An antibody Fv against a DUF1327 domain-containing protein

The binder covers a patch made of one strand and one helix of the target, a DUF1327 domain-containing protein from Morganellaceae. The strand offers backbone groups and nonpolar side chains, while the helix face mixes acidic residues with valines and an alanine. All structures and binding effects described here are computed, and none is measured.

Target sequence: MSKKYEYNANNFTHIDSAINVQVCVAPSNFNLLPIFTISVPVEKKDGEDIDYYRAEAIKKAKEVIVDVAKEAAV

Starting Fv: VH: QVQLVQSGAEVRKPGASTKVSCKASGYTFTSYRMHWVRQAPGQGLEWMGIIYVRLGAATYAQKLQGRVTMTRDTSTSTVYMELSSLRSEDTAVYYCARSFSVGGLTIFAMGYWGQGTLVTVSS VL: QSVLTQPSSVSGTPGQRVTISCSGSSSNIGAFSVNWYQQLPGTAPKLLIYGNNKRPSGVPDRFSGSKSGTSASLAISGLQSEDEADYYCAALDTSGTLYVFGGGTKLTVL

Backbone model:
């Protein structure tokens, strides 16, 4: 069974040397919900398209969710 | 020795922005997370958000989403909290607080706190 | 309104044992560890208890924490005048804001 969260990257903005990506993390079905919106800066890399920044931002957002899950095991 | 030193008190007008700094020393800056917590006069603690210093990623309290930005500068070991569109109810002492570590693992508990920065919003 | 509910005040006399309650829900205390913070008058908060019941180095063993279901409790035995402070419970929360504090409890030592 997949994880109970979905990741949607939106709102890409230029900030200095990075693209800031807002990653919305929501439960895939029901409300346990929300619902973290995680602001993730991804360093600009010439020649990369939006899919690169989306993938990098979601990867970092998943690291945050792993930390949240660790606190449940304490 | 872990030390968090914050910038000095500020007075701002409604509608302005404030940017509070928190300079860290005595530990590996990028290995820990930094929280921001505020306390209005005579009130309790309110969590504002957390920045993952290594990643630069941040998440904010829902009621502050859209008005708060947390950033860091690894070359100066400094974290920043910027709050925009200030209102009188934003008058508070603002604290930075570093995550605690147990057995080499960081946890969400806030083990070390800065001295606090009073931000007063008045017309 | 606090997500975690604490009594606004508690009092005791030196040498007694007092408890401070913290009531939450399945989205916070029911799923995650409770931390407690002490704030002496005019000072920054200080971590008092982490992981429900563990003390950082330097915190006396007369401070203890416990958790059952969606509620937590801080107990202070051998109460001393220096324990007069505000006490906050806190936990992760997945229902809106990632980390939440209780409203705080003022402990008065009579």
């Amino acid at each position: 069974m997949s994880k109970k969260y979905e990741y949607n990257a939106n709102n890409f903005t230029h900030i200095d040397s990075a693209i800031n990506v807002q990653v919305c993390v929501a439960p895939s079905n029901f409300n346990l919900l929300p619902i973290f919106t995680i602001s993730v800066p991804v360093e600009k890399k010439d020649g990369e398209d939006i899919d690169y920044y989306r993938a990098e931002a979601i990867k970092k957002a998943k690291e945050v969710i792993v930390d949240v899950a660790k606190e449940a095991a304490v | 020795q872990v030390q968090l030193v914050q910038s000095g008190a500020e007075v701002r007008k409604p509608g302005a922005s404030t940017k509070v700094s928190c300079k860290a020393s005595g530990y590996t800056f990028t290995s820990y997370r930094m929280h921001w917590v505020r306390q209005a006069p005579g009130q309790g603690l309110e969590w504002m958000g957390i920045i993952y210093v290594r990643l630069g990623a941040a998440t904010y309290a829902q009621k502050l989403q859209g008005r708060v930005t947390m950033t860091r500068d690894t070359s100066t070991s400094t974290v920043y909290m910027e709050l925009s569109s200030l209102r009188s109810e934003d008058t508070a002492v603002y604290y930075c607080a570093r995550s605690f570590s147990v057995g080499g693992l960081t946890i969400f508990a806030m083990g070390y706190w800065g001295q606090g920065t009073l931000v007063t919003v008045s017309s | 309104q606090s997500v975690l509910t604490q009594p606004s005040s508690v009092s005791g006399t030196p040498g007694q044992r007092v408890t401070i309650s913290c009531s939450g829900s399945s989205s916070n205390i029911g799923a995650f560890s409770v931390n407690w913070y002490q704030q002496l008058p005019g000072t920054a908060p200080k971590l008092l208890i982490y992981g429900n019941n563990k003390r950082p180095s330097g915190v006396p063993d007369r401070f203890s924490g416990s958790k059952s279901g969606t509620s937590a409790s801080l107990a202070i035995s051998g109460l001393q005048s220096e324990d007069e402070a505000d006490y906050y419970c806190a936990a992760l929360d997945t229902s809106g804001t990632l980390y939440v504090f209780g409203g705080g409890t003022k402990l008065t030592v009579l």

Binder residues carry H: for the heavy chain or L: for the light chain, and target residues have no prefix. Numbering is sequential along each chain. Each mutant is made from and compared with the template, the best design up to that point, beginning with the starting Fv.

Mutant 1. With H:R54K, the binder is predicted to rank below the template. H:R54 in CDR-H2 forms a salt bridge with E63 on the helix, whereas the lysine finds no lasting contact. The charge is the same, so the bridge probably depends on arginine's longer reach and its ability to donate several hydrogen bonds. The change is dropped.

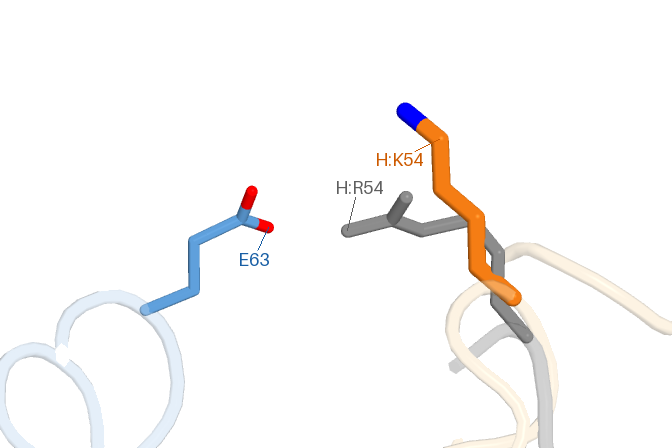
H:R54K beside E63, with the old side chain in gray, the new one in orange and target residues in blue. The close-ups each come from a single predicted structure, whose polar contacts are dashed; only those that persist from model to model count as bonds in the text.

Mutant 2. For L:S95I, the computed verdict is inconsequential. L:S95 in CDR-L3 only grazes P34, and the isoleucine makes no consistent contact. A larger nonpolar side chain seems to have nothing to pack against here, and the template stays.

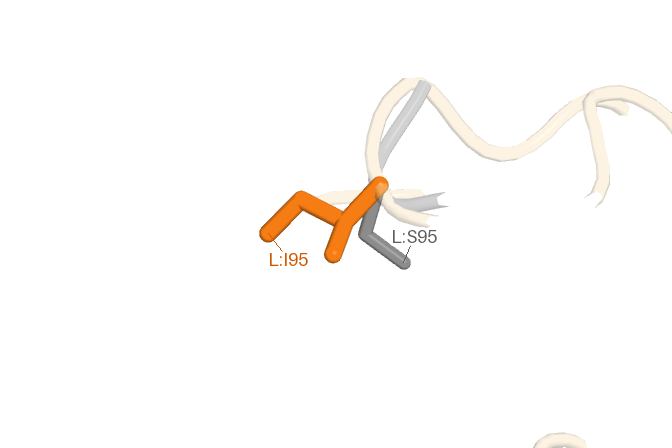
L:S95I, with the old binder laid onto the new pose and no target residue near enough to draw.

Mutant 3. The L:F32S variant is predicted to bind worse than the template. The ring of L:F32 in CDR-L1 lies against V68, E71 and A72 at the end of the helix. With serine, the complex cannot be modelled reliably, so its contacts are unknown. A small polar residue is presumably a poor cover for this largely nonpolar patch. Phenylalanine stays.

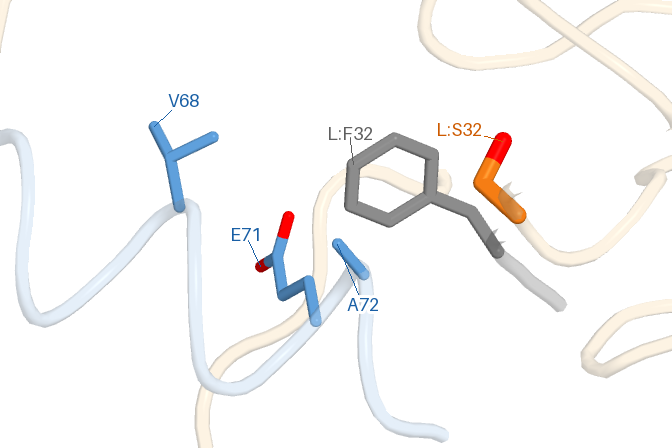
L:F32S with V68, E71 and A72.

Mutant 4. Carrying L:F32G, the binder is impaired in predicted binding. Glycine keeps none of the ring's packing on V68, E71 and A72. Since serine and glycine both fare worse, the likely cause is the missing ring more than the polarity of its replacement. The template is unchanged.

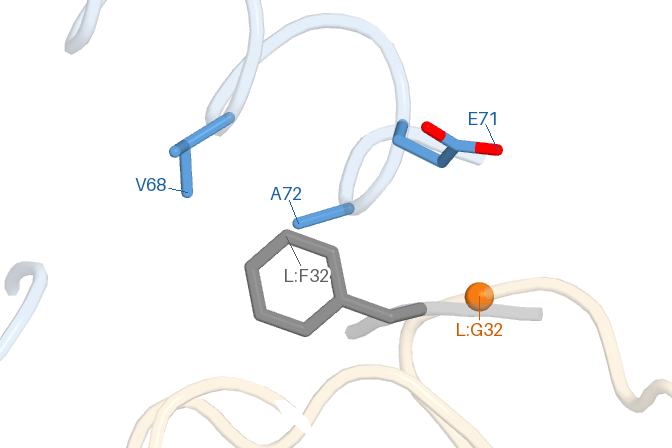
L:F32G with V68, E71 and A72.

Mutant 5. With H:A57V+L:S33G, the binder is expected to rank far below the template. H:A57 in CDR-H2 packs against V40 on the strand, and L:S33 in CDR-L1 brushes E71 and V74. The mutant has no dependable pose. Valine could crowd the strand and glycine could loosen CDR-L1, but their effects cannot be separated, and neither is kept.

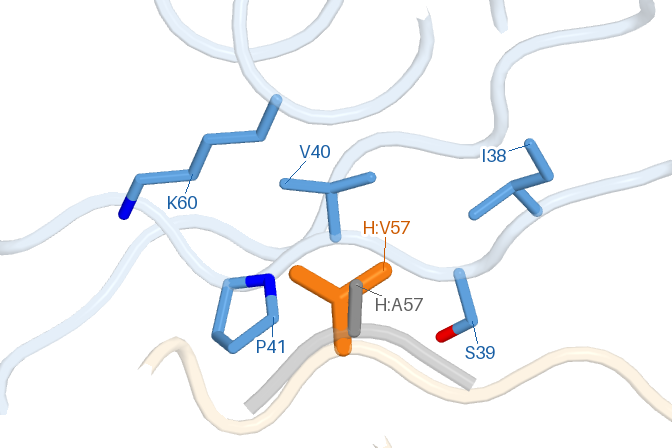
H:A57V laid onto the earlier design's pose, with I38, S39, V40, P41 and K60.

Mutant 6. For H:A58T, the computed verdict is detrimental. H:A58 in CDR-H2 makes a backbone-to-backbone hydrogen bond with S39, and threonine keeps that bond. The contacts therefore do not explain the loss. Alanine is retained.

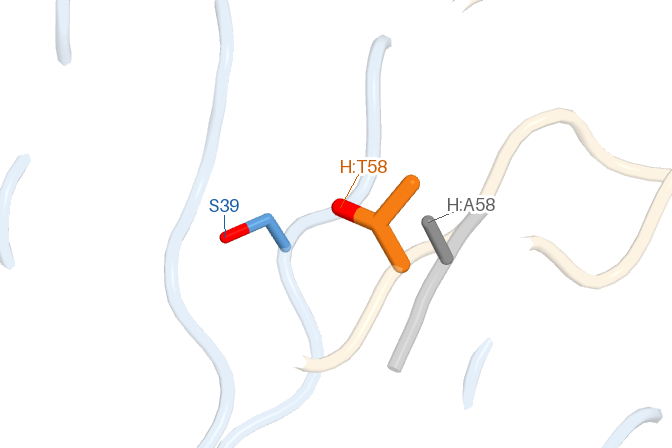
H:A58T beside S39.

Mutant 7. The H:L55M+L:L92Y variant is predicted to bind worse than the template. Both leucines rest against helix glutamates, H:L55 in CDR-H2 on E63 and L:L92 in CDR-L3 on E71. Methionine is more flexible and tyrosine bulkier, but the mutant's placement is too uncertain to show whether either matters. Both leucines stay.

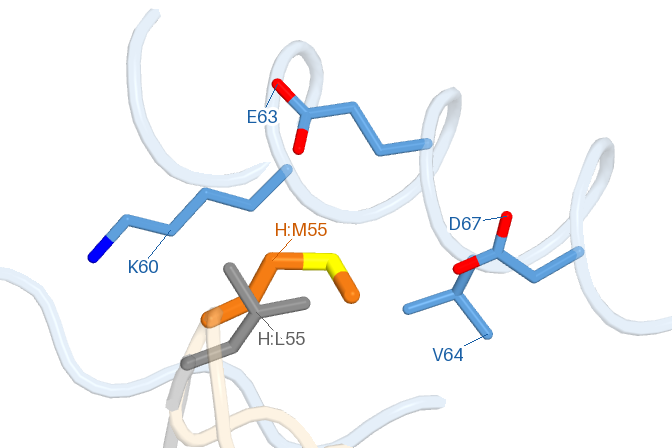
H:L55M with K60, E63, V64 and D67.

Mutant 8. Carrying H:T59P, the binder is improved in predicted binding. H:T59 in CDR-H2 hydrogen-bonds to the backbone of T37, and proline trades that bond for packing against I38. In CDR-H3, H:I107 gains contact with E71 and H:F108 with V68. The nonpolar proline ring plausibly suits the isoleucine, and it may also stiffen the backbone next to the bond between H:A58 and S39. This mutant becomes the template.

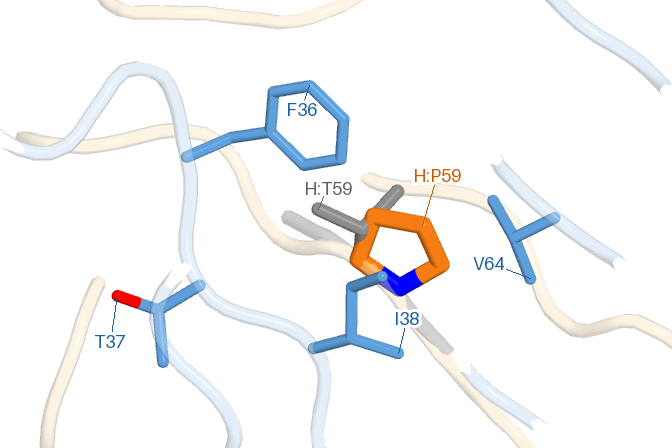
H:T59P with F36, T37, I38 and V64.

Mutant 9. With H:Y52W+L:L92F, the binder is predicted to rank alongside the template. H:Y52 in CDR-H2 packs on V64 and D67 and hydrogen-bonds to D67, and tryptophan does all this while also reaching V68. L:F92 adds V68 and A72 to the leucine's contact with E71, and H:P59 picks up F36. However, H:F108 loses V68, and L:F32 loses V68 and E71. The larger rings appear to take over surface that their neighbors already cover, for no net gain. The pair is not adopted.

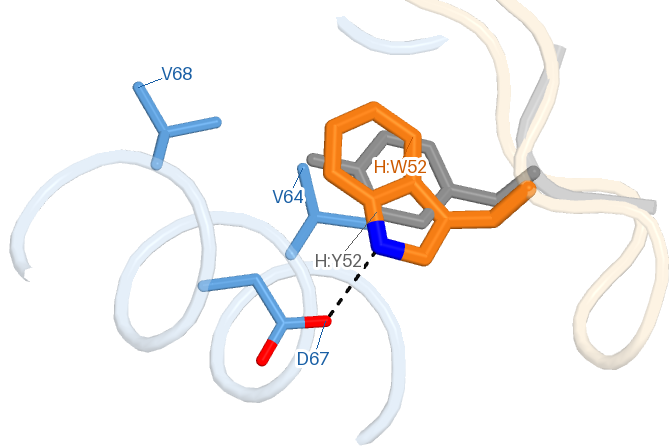
H:Y52W with V64, D67 and V68.

Mutant 10. For H:Y52W+H:I107V, the computed verdict is beneficial. Tryptophan keeps the tyrosine's packing on V64 and its hydrogen bond to D67, for which the indole NH is a suitable donor, but no longer packs on D67. In CDR-H3, H:I107 packs on E71, which the shorter valine hardly reaches, and the neighboring H:F108 gains packing on D67. The aromatic residues may settle better around the helix, although neither change is tested alone and the credit belongs to the pair. Both join H:T59P in the template.

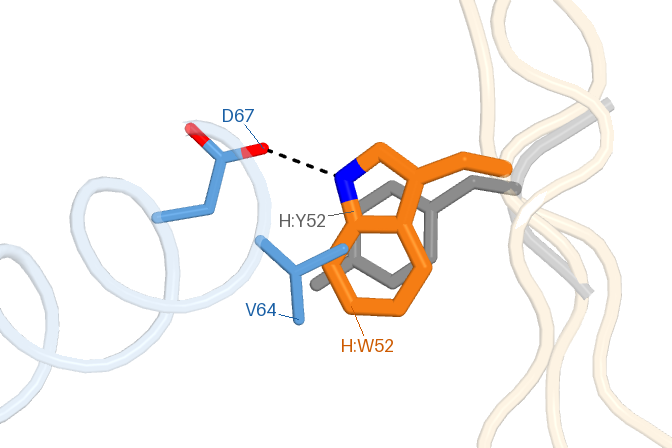
H:Y52W with V64 and D67.

Mutant 11. The L:L92F+L:T97S variant is predicted to bind worse than the template. L:F92 leaves the leucine's partner, E71, for V68 and A72, while neither threonine nor serine at L:97 in CDR-L3 holds a target contact. H:W52 gains V68 and H:P59 gains F36, but H:F108 loses D67 and V68, and L:F32 loses V68. As in mutant 9, a ring at L:92 may compete with the existing phenylalanines, though an indirect effect of L:T97S is possible. Neither change is kept.

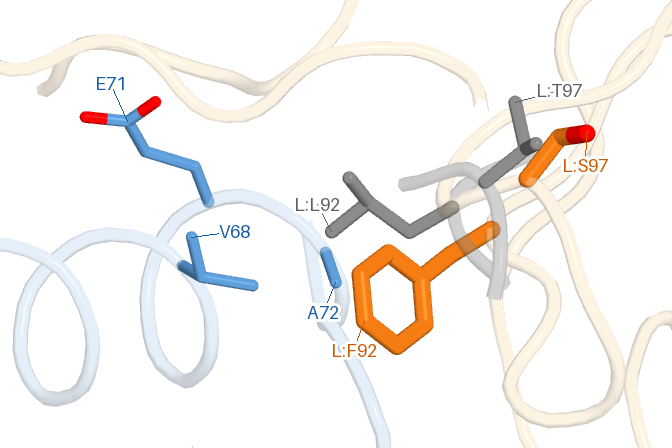
L:L92F+L:T97S with V68, E71 and A72.

Mutant 12. Carrying L:F32G+L:L92F, the binder is impaired in predicted binding. In place of the ring on V68, E71 and A72, L:G32 only skims A72, and L:F92 packs on V68 instead of E71. H:W52 also reaches V68, but H:F108 loses D67, and L:T94 in CDR-L3 loses I35. A phenylalanine at L:92 apparently cannot stand in for the one at L:32. The template stays.

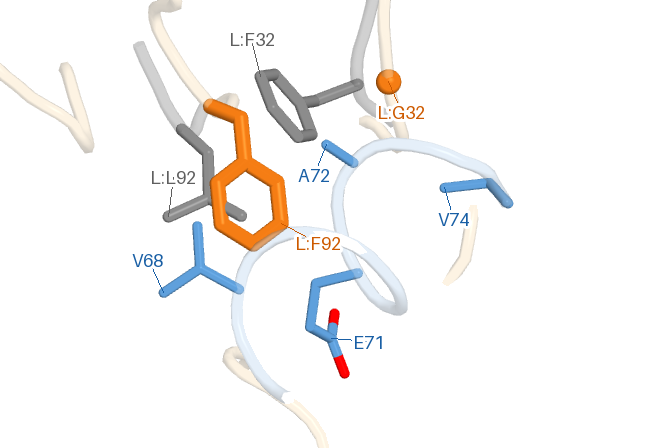
L:F32G+L:L92F with V68, E71, A72 and V74.

Mutant 13. With H:F108L+L:G96D, the binder is expected to rank far below the template. H:F108 spans D67, V68 and E71 and makes a backbone hydrogen bond to E71, while leucine keeps only the contacts with E71. L:G96 in CDR-L3 forms a backbone-to-backbone hydrogen bond with I35, and aspartate has no stable contact. L:F32 also loses V68 and E71, although H:W52 gains V68. The hold on both helix and strand seems to suffer, with each change's share unknown. Both are discarded.

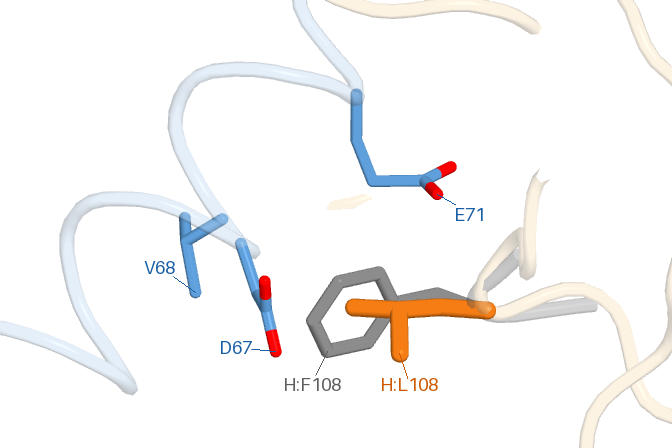
H:F108L with D67, V68 and E71.

Mutant 14. For L:F32G, now on the updated template, the computed verdict is detrimental. The ring's packing on V68, E71 and A72 shrinks to a faint touch on A72. H:W52 gains V68, but H:F108 loses D67, and both L:T94 and L:G96 let go of I35. These wider losses suggest that L:F32 also helps hold the light chain in position against the strand. Phenylalanine again stays.

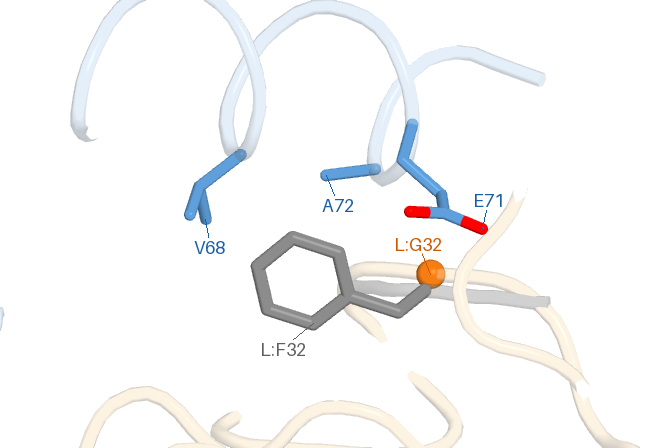
L:F32G on the updated template, with V68, E71 and A72.

Mutant 15. The H:F108I+L:T97S variant is predicted to bind worse than the template. Isoleucine keeps the packing and backbone bond at E71 but gives up D67 and V68, and L:97 remains out of contact. In CDR-H3, H:L105 gains packing on V74 and H:V107 a backbone bond to E71. Meanwhile, H:R33 in CDR-H1 loses its salt bridge with D67, L:F32 loses V68 and L:T94 loses I35. The new contacts at the helix end apparently do not offset these losses, and the pair is dropped.

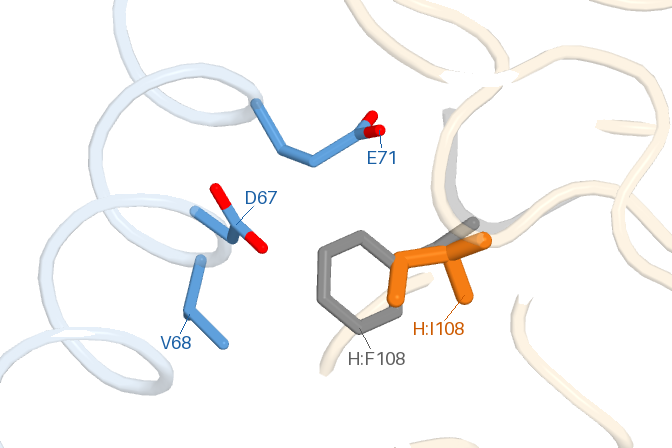
H:F108I, from the double mutant, with D67, V68 and E71.

Mutant 16. Carrying H:F108I alone, the binder is severely impaired in predicted binding. Isoleucine again holds E71 without reaching D67 or V68. H:T106 and H:V107 gain backbone bonds to E71 and H:W52 gains V68, but L:F32 loses V68 and E71, and L:G96 loses its bond to I35. Like leucine, isoleucine probably lacks the broad, flat surface needed to span the helix face. The contacts do not make clear why the loss exceeds that of mutant 15. The template is unchanged.

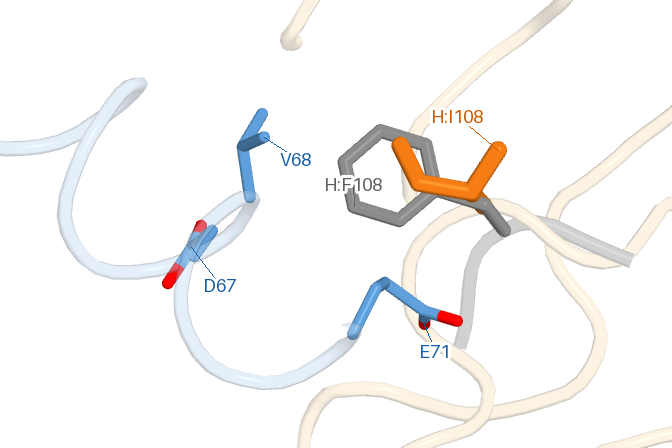
H:F108I with D67, V68 and E71.

Mutant 17. With L:F32G+L:T94S, the binder is predicted to rank far below the template. The changes remove the ring that covers V68, E71 and A72 and the methyl group of the threonine that packs on I35. No trustworthy pose emerges. The drop exceeds that of L:F32G alone, which suggests that L:T94 contributes too, at least when the ring is absent. Neither change is kept.

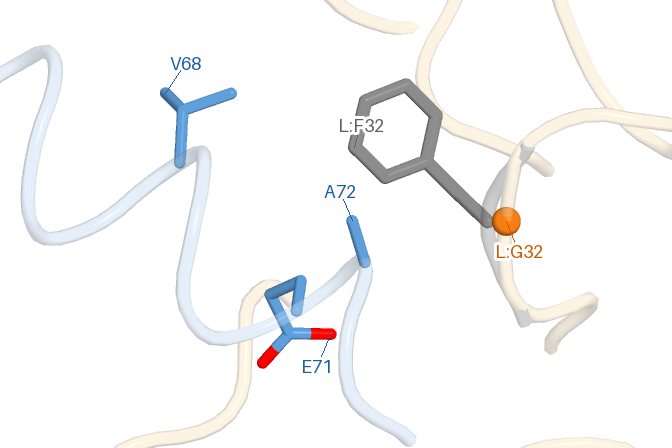
L:F32G laid onto the earlier design's pose, with V68, E71 and A72.

Mutant 18. For L:G96F+L:L98I, the computed verdict is detrimental. L:F96 loses the glycine's backbone bond to I35 and gains no lasting contact. L:L98 in CDR-L3 bridges F36 on the strand and V68 on the helix, whereas isoleucine reaches only F36. L:T94 also loses I35. As with aspartate in mutant 13, a side chain at L:96 may disturb the loop's approach to the strand, though neither is tested alone. The template stays.

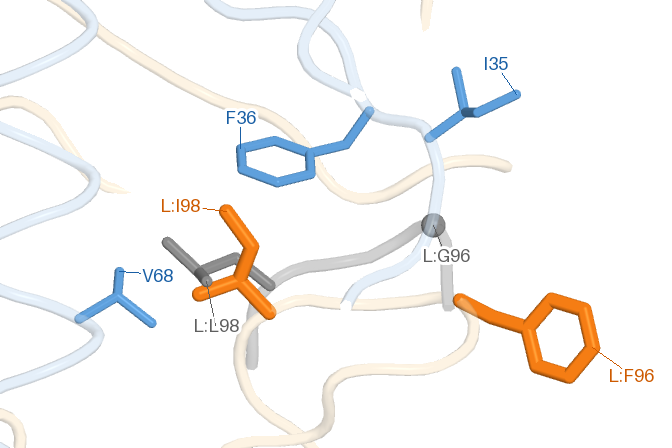
L:G96F+L:L98I with I35, F36 and V68.

The best design overall is mutant 10, which carries H:Y52W+H:T59P+H:I107V. Its interface is modelled with confidence, and it is predicted to bind far better than the starting Fv.

Final Fv: VH: QVQLVQSGAEVRKPGASTKVSCKASGYTFTSYRMHWVRQAPGQGLEWMGIIWVRLGAAPYAQKLQGRVTMTRDTSTSTVYMELSSLRSEDTAVYYCARSFSVGGLTVFAMGYWGQGTLVTVSS VL: QSVLTQPSSVSGTPGQRVTISCSGSSSNIGAFSVNWYQQLPGTAPKLLIYGNNKRPSGVPDRFSGSKSGTSASLAISGLQSEDEADYYCAALDTSGTLYVFGGGTKLTVL

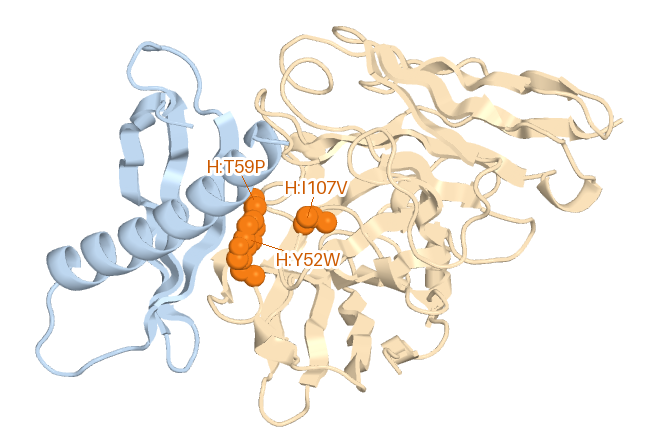
The final complex, with the target in pale blue, the binder in pale orange and the side chains that differ from the start as orange spheres.

On the helix, the predictions favor broad aromatic side chains. H:F108 covers D67, V68 and E71, L:F32 covers V68, E71 and A72, and H:W52, favored together with H:V107, packs on V64 while hydrogen-bonding to D67. Arginines meet the acidic residues, H:R54 at E63 and H:R33 at D67. On the strand, the favored arrangement combines backbone bonds from small residues, H:A58 to S39 and L:G96 to I35, with compact packing by H:P59 on I38, L:T94 on I35 and L:L98 on F36.

The predictions disfavor serine or glycine at L:32, isoleucine at H:108, lysine at H:54 and threonine at H:58. With less certainty, because the evidence comes from paired changes, they also argue against leucine at H:108, valine at H:57, a side chain at L:96 and another ring at L:92, beside a patch the binder already covers.